# Side-chain swaps in an antibody Fv against an archaeal leucine-rich repeat protein

Target, a leucine-rich repeat domain-containing protein from Archaea: MSNYINYISLPENIGEMEGLCKLFMQNNQLESFPDSISQLRSLRAIGLQNNRLREFPECIQHLNLTYANLSGNPIKKYPNKLE

Starting antibody Fv: VH: QVQLVQSGAEVKKPGSSVKVSCKASGYTFRTYAMHWVRQAPGQGLEWIGYIILFLGMIEYNQKFKDKATITADESTNTAYMELSSLRSEDTAVYYCAREHGPLDYWGQGTLVTVSS VL: DIQMTQSPSTLSASVGDRVTITCSASSSVEFLHWYQQKPGKAPKLLIYTADNLESGVPARFSGSGSGTEFTLTISSLQPDDFATYYCHQDWFPPYTFGQGTKVEVK

The predicted pose of the binder on its target:
């Protein structure tokens, strides 16, 4: 699961990746999450551990995720309804 | 309408290299992962790795990290896999396959035969 | 690494038989798929995510299971179904296939 590139951000139009069912971006430098993530209807798993997210990425709440890992991020406030 | 057409069979000597191509059509090439899978004669399937151009991501099965190099050319919608330092145990059919959830479309396969 | 173990390795069956093939994962997987392969051909997707029938695949094929134990069932074997079947996990790399189950004429 290692990346050769340290990402600071994802493309704003990542929602165009229609067939993406899993996105593992752990151990990067992500500070934010593009709203278009909500368009990834096939997405089931997201791994974001050990990044730099300061806010919960609200856009993932509309997805049908069975796995989401946000550990190791400086998130200050989680929404009242999670998981 | 999705098609993956691979380059033809290759016969190679030990120690040489080979580059297999996989030309994609019928979908937006850069936004889907393209995988490579091999099958030695009479054997099962082994995952080699994938590339996703949109994310700039390439991942390898550790077993093939020093054997295979995966690239792609967006201008021709073609994925490539180069195998280096060929040995007889590299003899196999090599498939490309598109990920859309599962691997839903496969190329016809490319037989690479390594013999002296 | 997640190892996938299929059982049986070879199965002799007759047309009309109910055929069951199992796939056991060494740890839990969320994405488990089944493929059919005939000699000289690429694998063909049958079942994705444990129990979803791919478009164009006959209804006699079904899948079930979750976690570490998965099953492919052919309710009434047809002549076209003599082939090798593979389970495949693409949940966590390296993505791995079972060793295959050959279904052959009894």
């Amino acid at each position: 699961m290692s990346n050769y590139i340290n990402y600071i951000s994802l493309p704003e139009n990542i929602g165009e990746m229609e067939g993406l069912c899993k996105l593992f971006m752990q151990n990067n430098q992500l500070e934010s999450f593009p709203d278009s993530i909500s368009q990834l209807r096939s997405l089931r798993a997201i791994g974001l551990q050990n990044n730099r997210l300061r806010e919960f990425p609200e856009c993932i709440q509309h997805l049908n995720l069975t796995y989401a890992n946000l550990s190791g991020n400086p998130i200050k406030k989680y929404p009242n309804k999670l998981e | 309408q999705v098609q993956l057409v691979q380059s033809g069979a290759e016969v190679k000597k030990p120690g040489s290299s080979v580059k297999v191509s996989c030309k994609a059509s019928g979908y937006t090439f850069r936004t889907y992962a393209m995988h490579w899978v091999r099958q030695a004669p009479g054997q099962g399937l082994e995952w080699i790795g994938y590339i996703i151009l949109f994310l700039g991501m390439i991942e390898y099965n550790q077993k093939f990290k020093d054997k295979a190099t995966i690239t792609a050319d967006e201008s021709t919608n073609t994925a490539y896999m180069e195998l280096s330092s060929l040995r007889s145990e590299d003899t196999a059919v090599y498939y490309c396959a598109r990920e859309h959830g599962p691997l839903d479309y496969w190329g016809q396969g490319t037989l690479v035969t390594v013999s002296s | 690494d997640i190892q996938m173990t299929q059982s049986p390795s070879t199965l002799s069956a007759s047309v009309g038989d109910r055929v069951t093939i199992t796939c056991s994962a060494s740890s839990s997987v969320e994405f488990l798929h089944w493929y059919q392969q005939k000699p000289g051909k690429a694998p063909k997707l049958l079942i994705y995510t444990a129990d979803n029938l791919e478009s164009g695949v006959p209804a006699r094929f079904s899948g079930s299971g979750s976690g570490t134990e998965f099953t492919l069932t052919i309710s009434s074997l047809q002549p076209d179904d003599f082939a090798t079947y593979y389970c495949h996990q693409d949940w966590f790399p390296p993505y791995t296939f079972g060793q295959g189950t050959k279904v052959e004429v009894k």

In the starting complex, heavy-chain CDR-H2 covers a largely nonpolar target patch around Pro11, Ile14 and Met17. The light chain meets the target's Cys21, Lys22, Arg44, Ala45 and Tyr67, and both chains form salt bridges to that lysine. Residues are numbered sequentially along each chain.

Nothing here is measured in a laboratory: the structures and the effects of the swaps are all computed.

## 1. Heavy-chain Tyr32 and Leu55

The first design puts asparagine in place of heavy-chain Tyr32, which grazes target Glu18, and serine in place of heavy-chain Leu55. The leucine rests on the target's Pro11, Ile14 and Met17 and makes a backbone hydrogen bond with its Tyr7.

Predicted affinity is lower than at the start, and no reliable binding arrangement emerges. Serine may cover the nonpolar patch poorly, though either swap could be responsible.

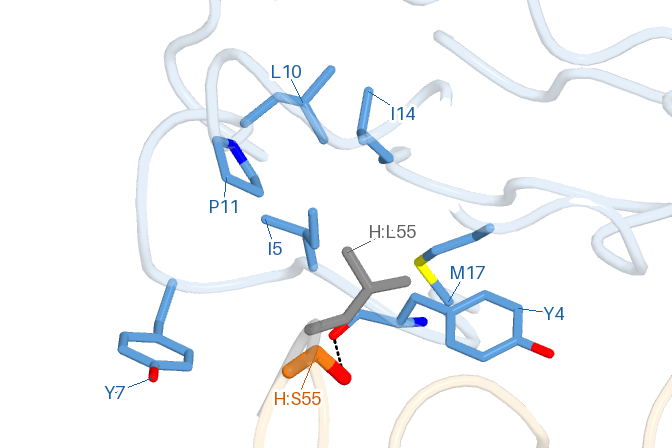
Serine in place of heavy-chain Leu55 near target Tyr7, Pro11, Ile14 and Met17, with the old side chain gray, the new one orange and the target blue. Dashes in these pictures mark polar contacts in a single prediction; only those that persist from model to model count as bonds in the text.

## 2. Heavy-chain Phe54, light-chain Glu30 and Phe31

Histidine goes in place of heavy-chain Phe54, which lies against target Pro11, Asn13, Ile14 and Met17. The light chain takes aspartate in place of Glu30, which skims target Thr66, and tyrosine in place of Phe31, which contacts target Cys21, Lys22 and Arg44.

The combination is predicted to weaken binding. The antibody's placement is too uncertain to explain why, and the starting design is kept.

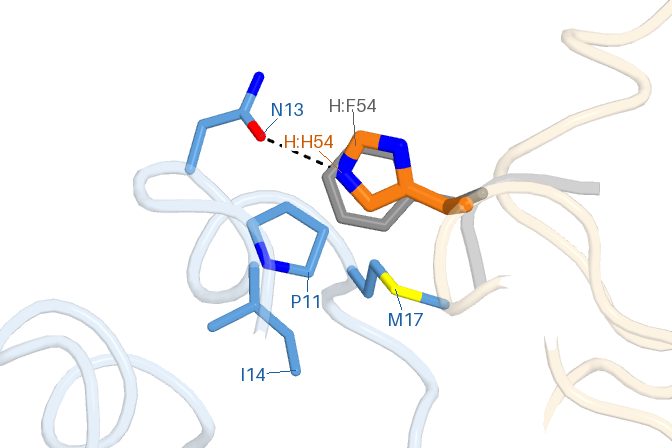
Histidine in place of heavy-chain Phe54, with target Pro11, Asn13, Ile14 and Met17.

## 3. Heavy-chain Phe54

This design has only proline in place of heavy-chain Phe54, the ring that spans target Pro11, Asn13, Ile14 and Met17.

The modelled interaction gets stronger, making this the best design so far. Proline touches only target Met17, which trades its contact with heavy-chain Leu55 for one with Ile52. Heavy-chain Thr31 gains a backbone-to-backbone hydrogen bond with target Glu18, and neighboring Tyr32 settles against the same residue. A compact, rigid side chain may let CDR-H1 seat more closely.

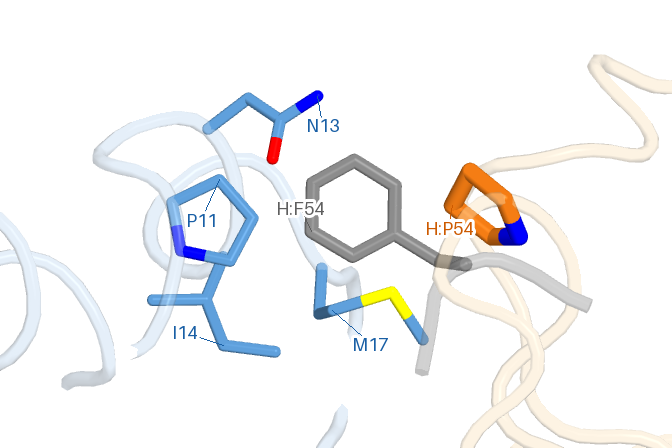
Proline in place of heavy-chain Phe54, with target Pro11, Asn13, Ile14 and Met17.

## 4. Heavy-chain Thr31

Tyrosine goes in place of heavy-chain Thr31, which touches target Glu16 and shares the backbone bond with Glu18.

The swap is predicted to destabilize the complex and is dropped. No dependable structure results, but a large ring plausibly crowds a spot where the two backbones meet.

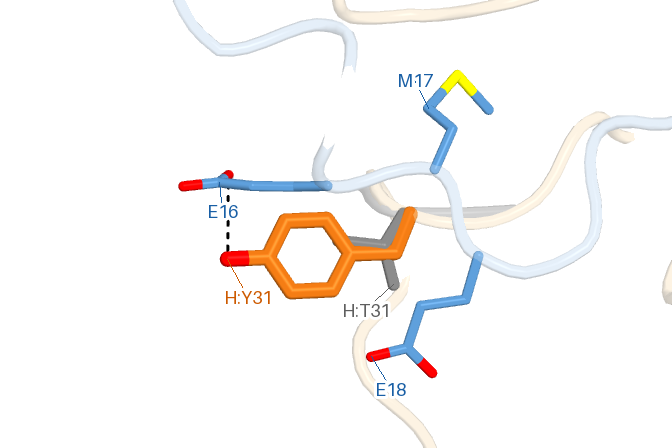
Tyrosine in place of heavy-chain Thr31, with target Glu16, Met17 and Glu18.

## 5. Heavy-chain Thr31 and Gly101

Here the heavy chain takes asparagine in place of Thr31, beside target Glu16 and Glu18, and lysine in place of Gly101, whose backbone bonds to that of target Gly19.

Predicted affinity is higher, and both swaps carry forward. Asparagine preserves threonine's contacts. Lysine keeps the backbone bond and adds packing against target Gly19 and Cys21, while heavy-chain His100 also reaches Gly19. Broader coverage of this target loop may explain the gain, although neither swap is tested alone.

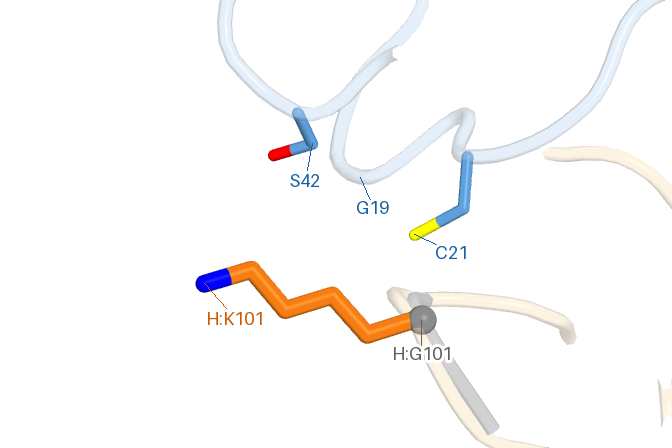
Lysine in place of heavy-chain Gly101, with target Gly19, Cys21 and Ser42.

## 6. Heavy-chain Tyr32 and Gly56, light-chain Glu30

The heavy chain receives histidine in place of Tyr32, which leans on target Glu18, and lysine in place of Gly56, whose backbone bonds to target Tyr7. Leucine goes in place of light-chain Glu30, which by now forms a salt bridge with target Arg44 and touches Thr66.

Together they are predicted to strengthen binding, and this becomes the best design so far. Histidine stays against target Glu18 and adds a hydrogen bond to its backbone, while light-chain Trp91 gains target Phe24. The new lysine and leucine only brush the target and lose their predecessors' polar bonds. Heavy-chain Glu99 also loses its salt bridge to target Lys22. The gains presumably outweigh these losses, but no single swap can be credited.

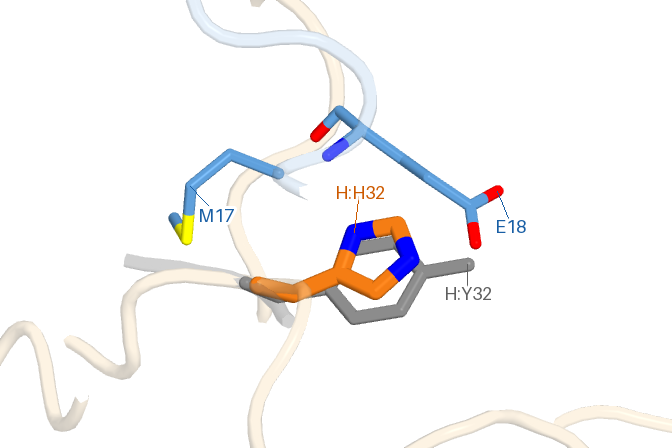
Histidine in place of heavy-chain Tyr32, with target Met17 and Glu18.

## 7. Heavy-chain Arg30

Threonine goes in place of heavy-chain Arg30, which lightly touches target Asn13, Glu16 and Met17.

Predicted affinity is essentially unchanged, so arginine stays. Threonine only grazes target Met17, suggesting that the long, charged side chain contributes little here.

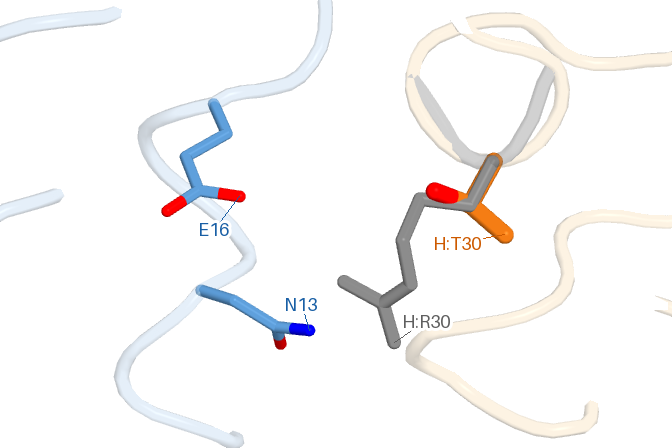
Threonine in place of heavy-chain Arg30, with target Asn13 and Glu16.

## 8. Heavy-chain His100

This design has lysine in place of heavy-chain His100, which sits against target Glu18 and Gly19.

The modelled interaction gets weaker, and histidine is retained. Lysine makes only glancing contact with both residues and forms no salt bridge with the glutamate. The flat ring seems to fit this loop better than a flexible, charged chain.

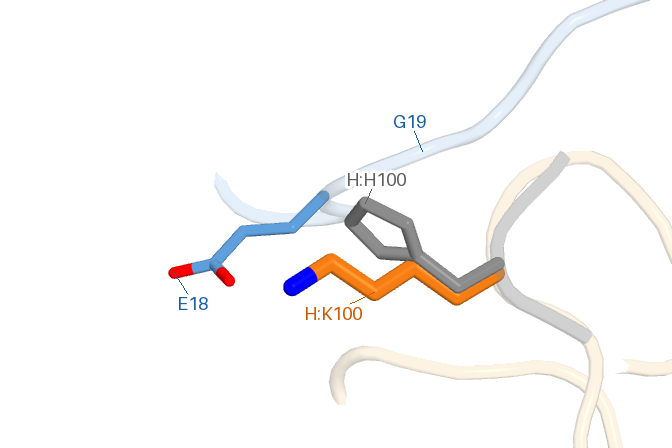
Lysine in place of heavy-chain His100, with target Glu18 and Gly19.

## 9. Heavy-chain Arg30 and Met57

The heavy chain takes serine in place of the loosely engaged Arg30 and phenylalanine in place of Met57, which contacts target Tyr7 and Met25.

The pair is predicted to weaken binding and is set aside. Phenylalanine keeps both contacts and adds a backbone hydrogen bond with target Tyr7, while serine just skims target Met17. However, heavy-chain Asn31 and His32 lose their bonds to the backbones of target Glu16 and Glu18, respectively. Extra CDR-H2 contact may come at the expense of CDR-H1, though the swaps are not separated.

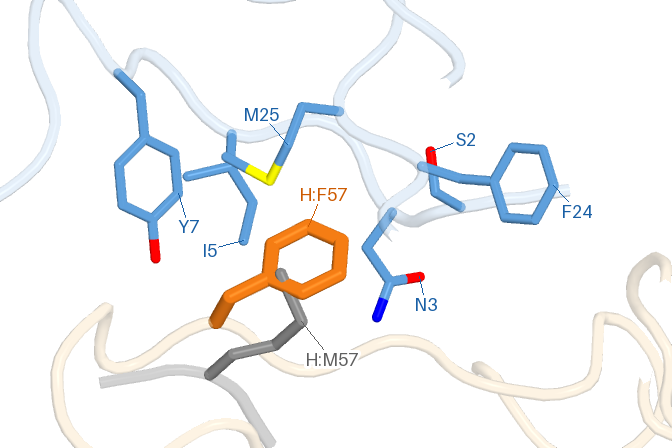
Phenylalanine in place of heavy-chain Met57, with target residues including Tyr7, Phe24 and Met25.

## 10. Light-chain Pro93

Serine goes in place of light-chain Pro93, which rests on target Met1.

Predicted binding holds about level, and proline is kept. Serine has no persistent target contact, so touching the target's N-terminus appears dispensable.

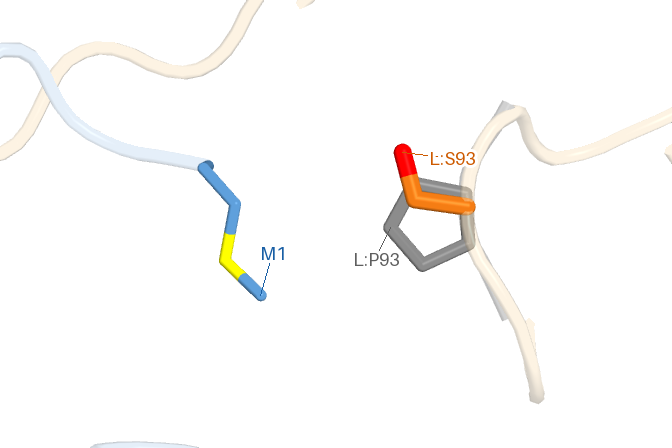
Serine in place of light-chain Pro93, with target Met1.

## 11. Heavy-chain Asn31, Ala33 and Pro54

The heavy chain has threonine in place of Asn31, proline in place of Ala33 and serine in place of Pro54. Asn31 hydrogen-bonds to target Glu16 and Glu18, Ala33 grazes target Met17, and Pro54 presses against it.

Predicted affinity is much lower, and the swaps are discarded. Threonine touches target Glu16 and Met17 without asparagine's bonds, the new proline and serine make only faint contacts, and heavy-chain His32 loses its hold on target Glu18. Since threonine bonded to Glu18 in design 3, the other swaps may help displace CDR-H1.

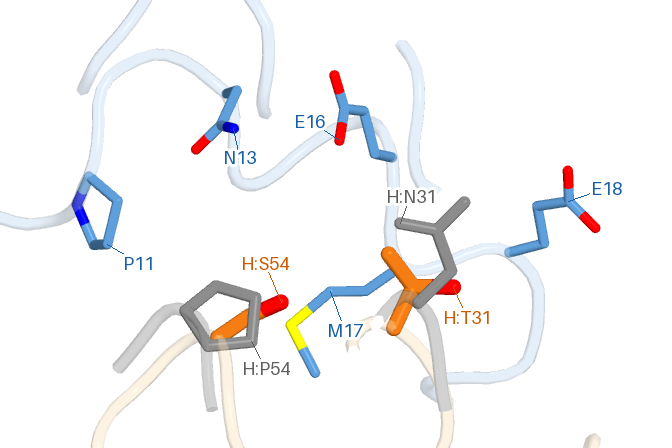
Threonine in place of heavy-chain Asn31 and serine in place of heavy-chain Pro54, with target Pro11, Asn13, Glu16, Met17 and Glu18.

## 12. Heavy-chain Arg30 and His100, light-chain Trp91

The heavy chain takes tyrosine in place of peripheral Arg30 and valine in place of His100, which covers target Glu18 and Gly19. Phenylalanine goes in place of light-chain Trp91, which spans target Phe24, Ala45 and Tyr67.

These swaps are predicted to destabilize the complex severely, and none is kept. No trustworthy arrangement emerges. Shrinking two well-packed side chains could be the cause, but the tyrosine cannot be excluded.

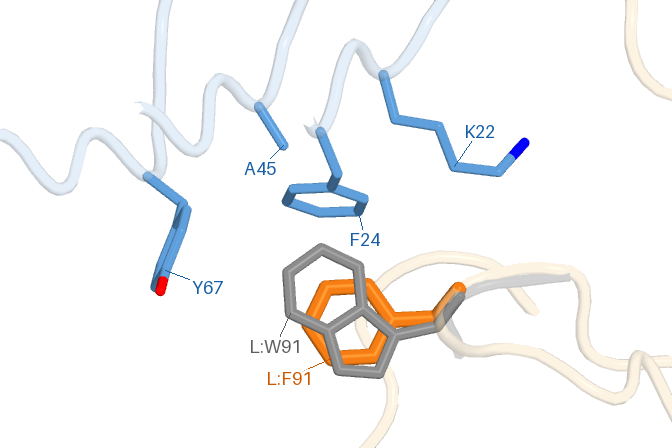
Phenylalanine in place of light-chain Trp91, overlaid on the earlier complex with target Lys22, Phe24, Ala45 and Tyr67.

## 13. Heavy-chain Arg30, light-chain Phe31 and Asp90

Asparagine goes in place of heavy-chain Arg30 at the interface edge. The light chain takes tyrosine in place of Phe31, which contacts target Cys21, Lys22 and Arg44, and glycine in place of Asp90, which holds target Lys22 by a salt bridge and a backbone hydrogen bond.

The modelled interaction gets far weaker, so the best design so far stands. Asparagine remains marginal. Tyrosine bonds to the backbone of target Cys21 but no longer packs against Lys22, and glycine keeps only the backbone bond. Disturbing this lysine's surroundings is a likely cost, even though heavy-chain Glu99 regains its salt bridge to it.

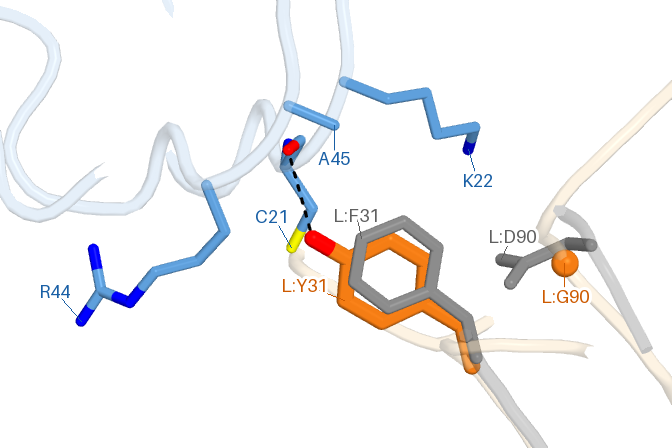
Tyrosine in place of light-chain Phe31 and glycine in place of light-chain Asp90, with target Cys21, Lys22, Arg44 and Ala45.

## 14. Heavy-chain Lys101

Arginine goes in place of heavy-chain Lys101, which bonds to the backbone of target Gly19 and lies along Cys21.

Predicted affinity hardly moves, and lysine remains. Arginine reproduces both contacts, so either long, basic side chain seems to serve.

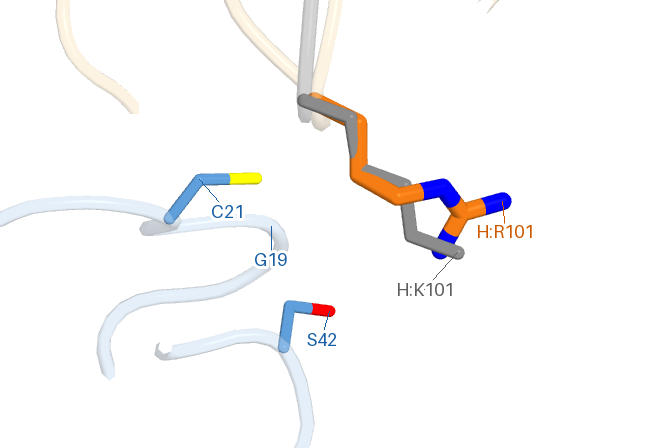
Arginine in place of heavy-chain Lys101, with target Gly19, Cys21 and Ser42.

## 15. Light-chain Phe31

This design has glutamate in place of light-chain Phe31, the ring against target Cys21, Lys22 and Arg44.

The swap is predicted to weaken binding and is not adopted. Glutamate forms a salt bridge with target Arg44 but gives up the ring's packing. Light-chain Trp91 and Tyr95 also lose target Phe24 and Lys22, respectively. One charge pair apparently cannot replace that shared surface.

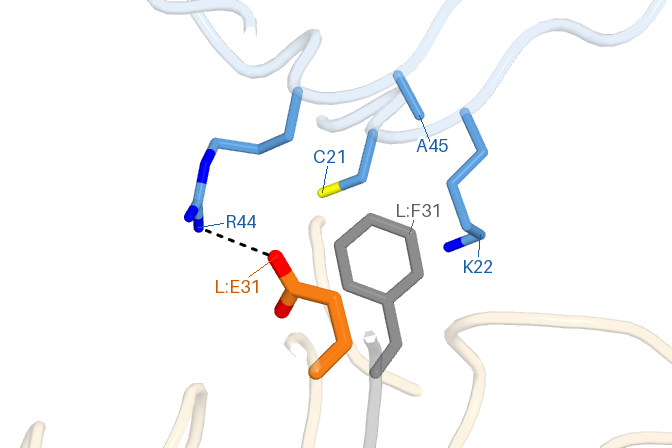
Glutamate in place of light-chain Phe31, with target Cys21, Lys22, Arg44 and Ala45.

## 16. Heavy-chain Leu55

Tryptophan goes in place of heavy-chain Leu55, which covers target Pro11 and Ile14 and bonds through its backbone to Tyr7.

Predicted affinity is lower, so leucine stays. Tryptophan keeps those contacts and adds packing with target Tyr4, Tyr7, Leu10 and Met17. The contacts do not explain the decline.

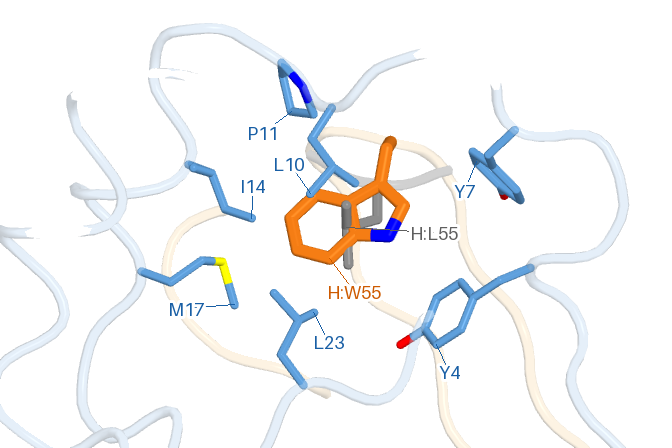
Tryptophan in place of heavy-chain Leu55, with target Tyr4, Tyr7, Leu10, Pro11, Ile14 and Met17.

## The best design and what the target favors

Design 6 is the best overall. It carries heavy-chain Asn31, His32, Pro54, Lys56 and Lys101 with light-chain Leu30. Its predicted binding is much stronger than the starting design's, with moderate confidence in the modelled interface.

Final sequence: VH: QVQLVQSGAEVKKPGSSVKVSCKASGYTFRNHAMHWVRQAPGQGLEWIGYIILPLKMIEYNQKFKDKATITADESTNTAYMELSSLRSEDTAVYYCAREHKPLDYWGQGTLVTVSS VL: DIQMTQSPSTLSASVGDRVTITCSASSSVLFLHWYQQKPGKAPKLLIYTADNLESGVPARFSGSGSGTEFTLTISSLQPDDFATYYCHQDWFPPYTFGQGTKVEVK

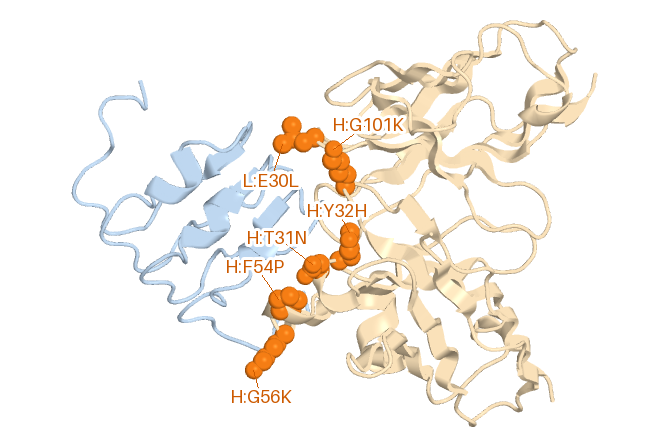
The whole final complex, with the target pale blue, the antibody pale orange and side chains that differ from the start as orange spheres.

The predictions favor a close fit to the target's Glu16–Lys22 stretch. In the heavy chain, that means modest-sized hydrogen-bonding side chains at 31 and 32, histidine at 100, and lysine or arginine at 101. Over the target's nonpolar patch, they favor compact proline at heavy-chain 54 and medium-sized leucine at 55, with methionine retained at 57.

In the light chain, they favor phenylalanine at 31 and, less certainly, aspartate at 90 around target Lys22. Tryptophan at 91 covers target Phe24, Ala45 and Tyr67, though it is never changed alone. Heavy-chain 30 and light-chain 93 tolerate threonine and serine, respectively.

The predictions argue against bulky rings at heavy-chain 31 and 55, against trading well-seated rings for charges, and against adding contacts elsewhere while losing hydrogen bonds to target Glu16 and Glu18.